The target was an SRPBCC family protein from Rhodobacterales.

Target sequence: MEFTTQQDIDAPSEFVFECLSDFQSFEKAALRRGADVQRVDNLAELGLGARWDVAFSFRGKSRDVSVELVEFAPSDKAAYRASGQGIEAVMGIELVPMSRSRTRMVTTVGMEAKTLSARLLLQSMKLAKGQIGKRFDGMMGDYAKQLGKRHAKRSA

Starting minibinder sequence: MSLEEEEEELKEEIEEFLDKIEAVTESDDIDEEVVEEFLEQAEYYKDRLEKILKRKEKSDGGDDNDDDVEELREIYEFLKDYLNFLYDDQ

This is the structural model for those sequences.
Amino acid sequence: MEFTTQQDIDAPSEFVFECLSDFQSFEKAALRRGADVQRVDNLAELGLGARWDVAFSFRGKSRDVSVELVEFAPSDKAAYRASGQGIEAVMGIELVPMSRSRTRMVTTVGMEAKTLSARLLLQSMKLAKGQIGKRFDGMMGDYAKQLGKRHAKRSA
Amino acid sequence: MSLEEEEEELKEEIEEFLDKIEAVTESDDIDEEVVEEFLEQAEYYKDRLEKILKRKEKSDGGDDNDDDVEELREIYEFLKDYLNFLYDDQ
């Protein structure tokens, strides 16, 4: 099962990638929303093999997911593999420079079920794919808009 | 047939059911007759699973630490969700 979104950002690809690489900001945002995100690798700098353990509540139960950075090409692309709850997911982000000041961000999320319960969940998600896809597109669009605003502020 | 054997048979049948669903949803649009068939099968498996879960609660005396029981409860809850989506799609 796969979702893809495309967002144009009024910022250079280097700036967009810098924002995408600010994991301390994402960790703080996740904590405010009730998700516990802990970095568990020993790398001195962000790079391939960076890993996080994520704990959150879904349907009244504590859920655990392991996340790993599996592709890291500055200003170009990054990919994350998440494993947990009988699901394996890969999120790929590709930055395409449209000009010196404009970037197209293409985001793809693919999911695969490994357990009987996860297969049922994915079938339910397939029935609601249009609605889920619209929510995903809206979230990425909001983020893209915020990046354009951050860049405009820095350049002012 | 023992409770454990019924549990394993049910899981195998649910797996075959999912194989059928996946084959249809990957290839073609689902027509209304196929949706009704899936509704009937999903209701059947939900009811069988509910009975097995009640029997396991009774025999365990309320100890729910078993990973197998937790897996069955998740399948049951997701079957209910799948039924709700199928009903809404009609």

Every structure and outcome described here was computed, and no binding was measured.

## Design 1: D60G and D81I

The binder replacements D60G and D81I together produced a large predicted gain over the starting design. Position 60, in helix 2, had no lasting contact with the target before or after. In helix 3, D81 had formed a salt bridge with the target's R59, and isoleucine lay against that arginine instead. The binder's F78 also reached the target's F58, and its E74 gained a salt bridge with K61. Arginine has a hydrocarbon stem that can suit a nonpolar neighbor, although neither replacement could be credited alone. This design became the reference, the best so far and the basis for further changes.

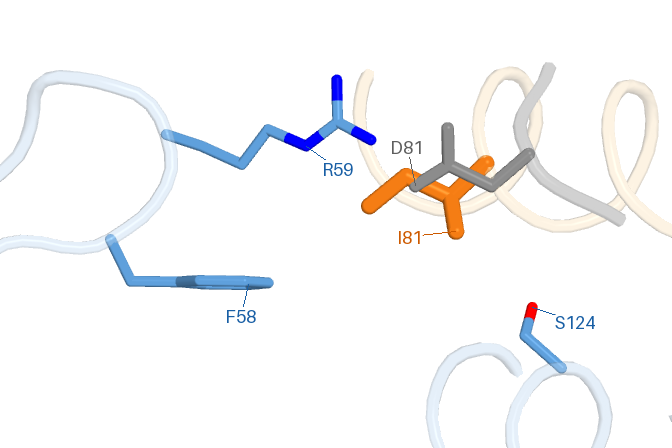
D81I beside the target's F58, R59 and S124, with the old side chain gray, the new one orange and target residues blue. Here and below, any dashes link polar atoms that lie close in one sampled model; some don't hold up in repeat predictions, and the text doesn't count them.

## Design 2: Y82F

Y82F, in helix 3, brought a predicted loss. The tyrosine had rested against the target's L120, Q123, S124 and L127, with a backbone hydrogen bond to S124. Phenylalanine kept all of this except the L120 contact, while the binder's E15 lost its salt bridge with the target's R119. Removing the hydroxyl may have subtly altered how the ring sat. Y82 was retained.

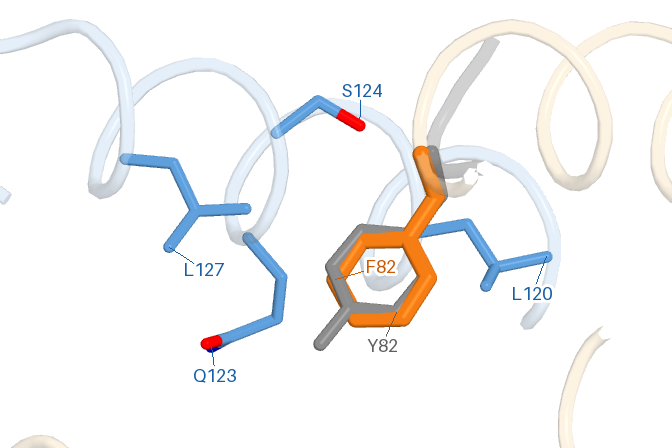
Y82F with the target's L120, Q123, S124 and L127.

## Design 3: T25R

With T25R in helix 1, the prediction was essentially unchanged. Threonine had hydrogen-bonded to the target's Q123, whereas the longer arginine lay against K126. Either the contacts were of similar worth or neither mattered much, and the reference kept its threonine.

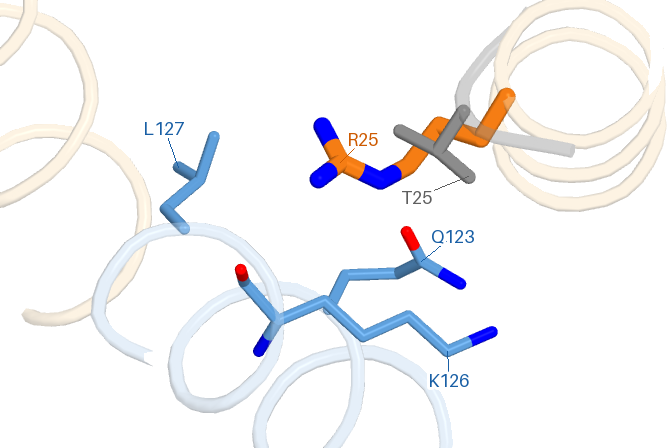
T25R near the target's Q123, K126 and L127.

## Design 4: V35I

V35I made no appreciable predicted difference. Neither valine nor the slightly larger isoleucine engaged the target steadily from this position in helix 2, so the added carbon presumably had nothing to offer the interface. The replacement was not adopted.

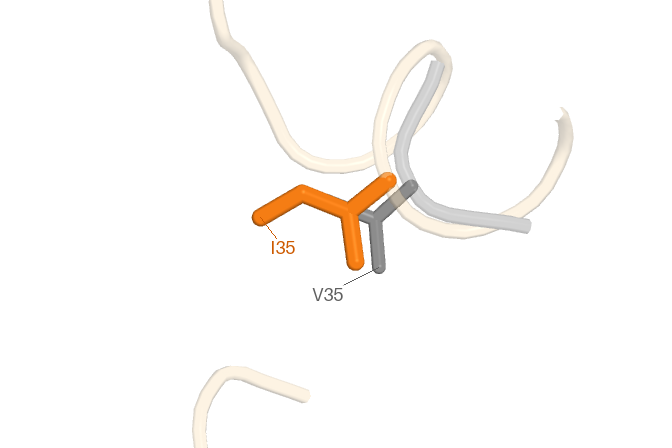
V35I, with no target residue close enough to be drawn.

## Design 5: I81A

A large predicted loss followed I81A. Isoleucine had lain along the target's R59, but alanine only grazed R59 and S124, and the binder's F78 lost touch with the target's F58. This single replacement showed that the side chain at 81 mattered in the model, probably because its bulk covered the arginine stem and supported the neighboring aromatic contact. I81 stayed.

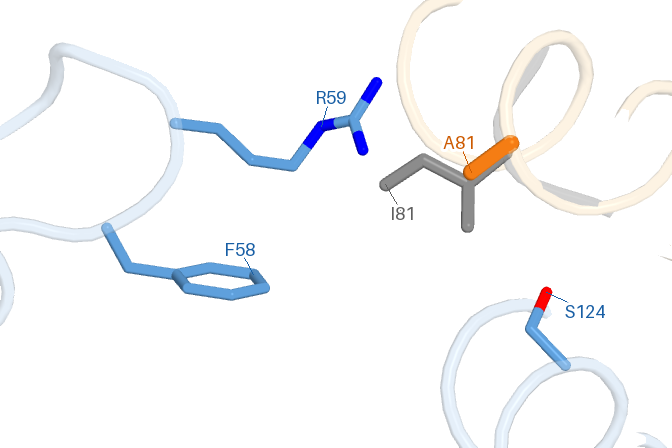
I81A beside the target's F58, R59 and S124.

## Design 6: T25L and E74Y

Combining T25L in helix 1 with E74Y in helix 3 led to a large predicted loss. In the reference, T25 had hydrogen-bonded to the target's Q123, and E74 had formed salt bridges with K61 and R63. The variant could not be placed reliably on the target, so its contacts were unknown. Since arginine had been tolerated at 25, removing the negative charge at 74 was the likelier cause, but the effects were not separated. Both replacements were discarded.

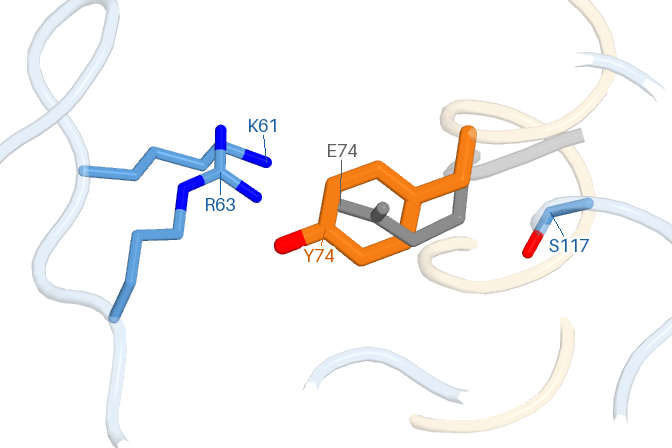
E74Y with the target's K61, R63 and S117.

## Design 7: K11L and D19T

K11L and D19T, both in helix 1, left the prediction level with the reference. K11 had rested on the target's L116, which leucine merely brushed. At 19, a salt bridge with the target's R119 gave way to a hydrogen bond. Elsewhere, the binder's E22 came against Q123, and its E71 formed hydrogen bonds to the backbone of the target's L116 and S117. These additions may have offset the weakened contacts, and the reference stood.

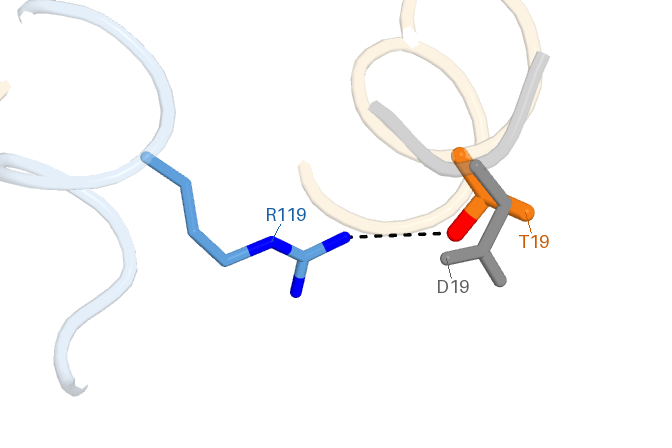
D19T beside the target's R119.

## Design 8: E74D

Shortening a helix 3 side chain through E74D yielded a predicted gain. Aspartate kept the salt bridges that glutamate had made with the target's K61 and R63. The binder's E22 gained contact with Q123 and its E71 hydrogen-bonded to the backbone of L116 and S117, while its K11 left L116.

A shorter acid may have held the same charge pairing with less flexibility, or let the helix settle differently. The new contacts alone did not explain the result, because they had also appeared in design 7 without benefit. This design became the reference.

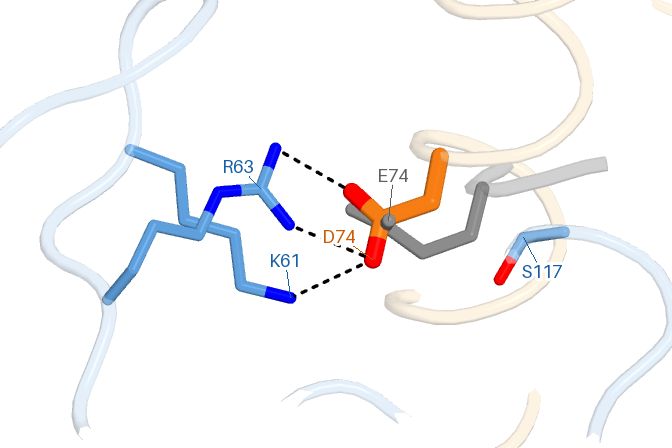
E74D with the target's K61, R63 and S117.

## Design 9: T25R

Made again, now alongside D74, T25R gave neither a predicted gain nor a loss. The threonine's hydrogen bond to the target's Q123 disappeared, and arginine only skimmed Q123, K126 and L127. That hydrogen bond therefore seemed dispensable in both backgrounds, although arginine offered no advantage and was not kept.

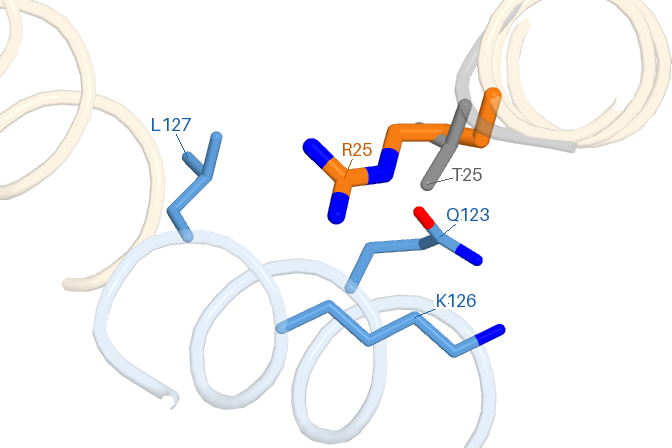
T25R near the target's Q123, K126 and L127.

## Design 10: L86V

L86V, near the end of helix 3, caused a large predicted loss. Leucine had sat against the target's L127, which the shorter valine scarcely reached. The binder's E71 also lost its packing against S117, and its K11 returned to L116. The nonpolar contact with L127 apparently needed leucine's reach, and valine's lower preference for helices may have added to the cost. The reference kept L86.

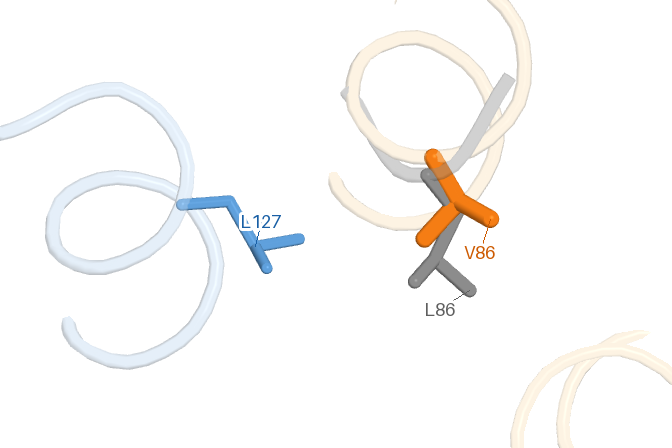
L86V beside the target's L127.

## Design 11: F78R and K80Q

The helix 3 pair F78R and K80Q resulted in a large predicted loss. F78 had nestled among the target's F58, S117, L120 and L121. Arginine lost F58 but kept the others, adding hydrogen bonds to the S117 side chain and to the backbone of the target's Q85 and S117. K80 had only grazed the target's R59, and glutamine made no persistent contact.

The binder's I14 gained contact with L116, but its E22 and T25 lost their interactions with Q123, and E71 its hydrogen bond to the L116 backbone. Placing a charge in a largely nonpolar site probably cost more than the new hydrogen bonds repaid, though a contribution from K80Q could not be excluded. Neither replacement was carried forward.

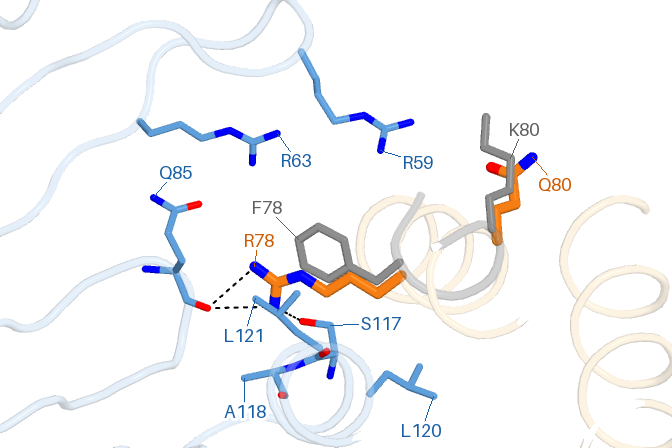
F78R and K80Q with the target's R59, R63, Q85, S117, L120 and L121 among the residues drawn.

## Design 12: E22R and I75K

For E22R in helix 1 together with I75K in helix 3, the predicted loss was large. E22 had formed a salt bridge with the target's R119 and touched Q123, while I75 had lain against L116 and S117. The model found no trustworthy arrangement for the new complex. Arginine at 22 could have repelled R119, and lysine at 75 would have brought a charge to a nonpolar contact. Either or both might have been responsible, and the reference was unchanged.

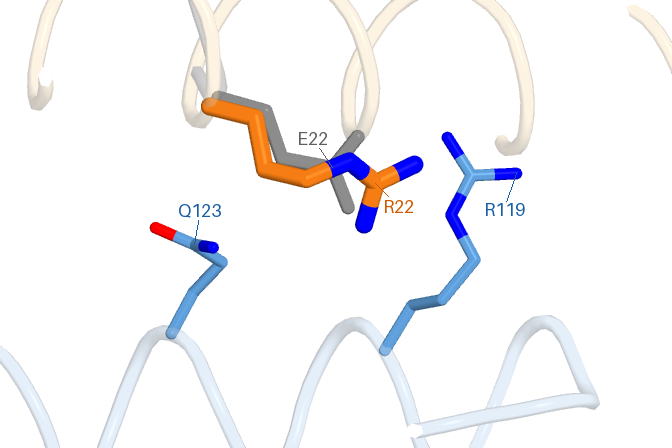
E22R near the target's R119 and Q123, with the variant laid onto the earlier design's pose.

## Design 13: F78Y

F78Y was neutral in the prediction. Tyrosine preserved the ring's contacts with the target's F58, S117, L120 and L121 and added a hydrogen bond to R63, while the binder's I81 lost a contact with F58. Taken with design 11, this suggested that the site suited an aromatic ring and that an extra hydrogen bond need not help. F78 remained.

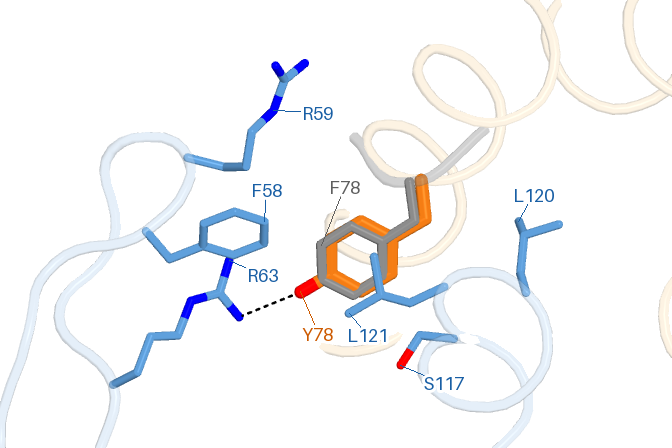
F78Y among the target's F58, R59, R63, S117, L120 and L121.

## Design 14: F85I

The prediction hardly moved with F85I in helix 3. Phenylalanine had covered the target's S124, L127 and A128, and isoleucine still met S124 and L127. The binder's Y82 lost its backbone hydrogen bond to S124 at no evident cost. A sizeable nonpolar side chain seemed sufficient at 85, with or without a ring, but the reference retained F85.

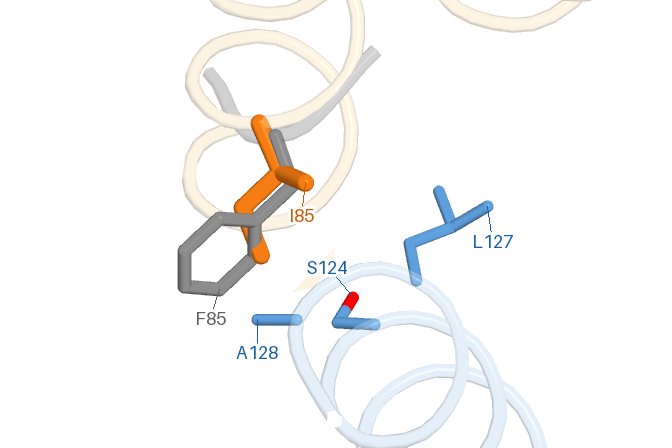
F85I beside the target's S124, L127 and A128.

## Design 15: I21T and I81P

I21T in helix 1 and I81P in helix 3 came with a large predicted loss. I21 had leaned on the target's Q123, to which threonine hydrogen-bonded instead. I81 had contacted the target's F58 and R59, whereas proline made only glancing contact with R59.

The rest of the interface shifted too. The binder's I14, L18 and I30 gained contacts with the target's L116, Q123 and L127, respectively, while E15 lost its salt bridge with R119, E22 its contact with Q123, and E71 its hydrogen bond to the L116 backbone. Proline lacks isoleucine's reach and tends to disrupt helices, so it was the likelier cause, consistent with I81A, although I21T was not tested alone. Both replacements were rejected.

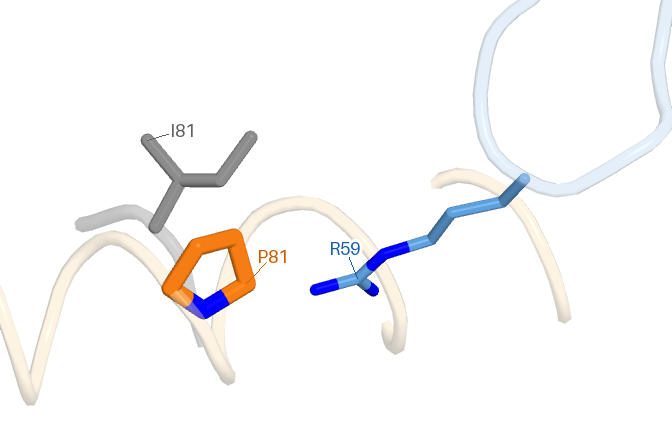
I81P beside the target's R59, with the old binder laid onto the new pose.

## What the target wanted

Design 8 was the best overall, carrying D60G, E74D and D81I. It showed a large predicted gain over the start, and its interface was modelled with confidence.

Final sequence: MSLEEEEEELKEEIEEFLDKIEAVTESDDIDEEVVEEFLEQAEYYKDRLEKILKRKEKSGGGDDNDDDVEELRDIYEFLKIYLNFLYDDQ

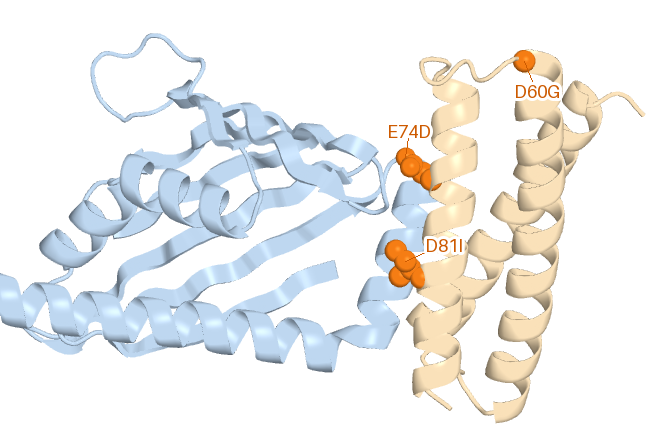
The whole final complex, with the target pale blue, the binder pale orange and the side chains that differ from the start as orange spheres.

The predictions favored a broad nonpolar face, supplied by the binder's L18, I75, F78, L79, Y82, F85 and L86, against the target's helical stretch from L116 to A128. They favored an aromatic ring at binder position 78, tyrosine over phenylalanine at 82, leucine over valine at 86, and isoleucine's bulk at 81 beside the target's F58 and R59. Position 85 accepted phenylalanine or isoleucine.

Around this face, acidic binder residues met basic target residues: E15, D19 and E22 paired with R119, E70 with K61, and D74 with K61 and R63. Aspartate was preferred to glutamate at 74, while the replacements at 11, 19 and 35, and arginine at 25, made little difference.

The predictions argued most directly against shrinking the side chains at binder positions 81 and 86. With less certainty, because the replacements came in pairs, they also disfavored positive charge at 22, 75 or 78, removal of the acid at 74, and proline at 81.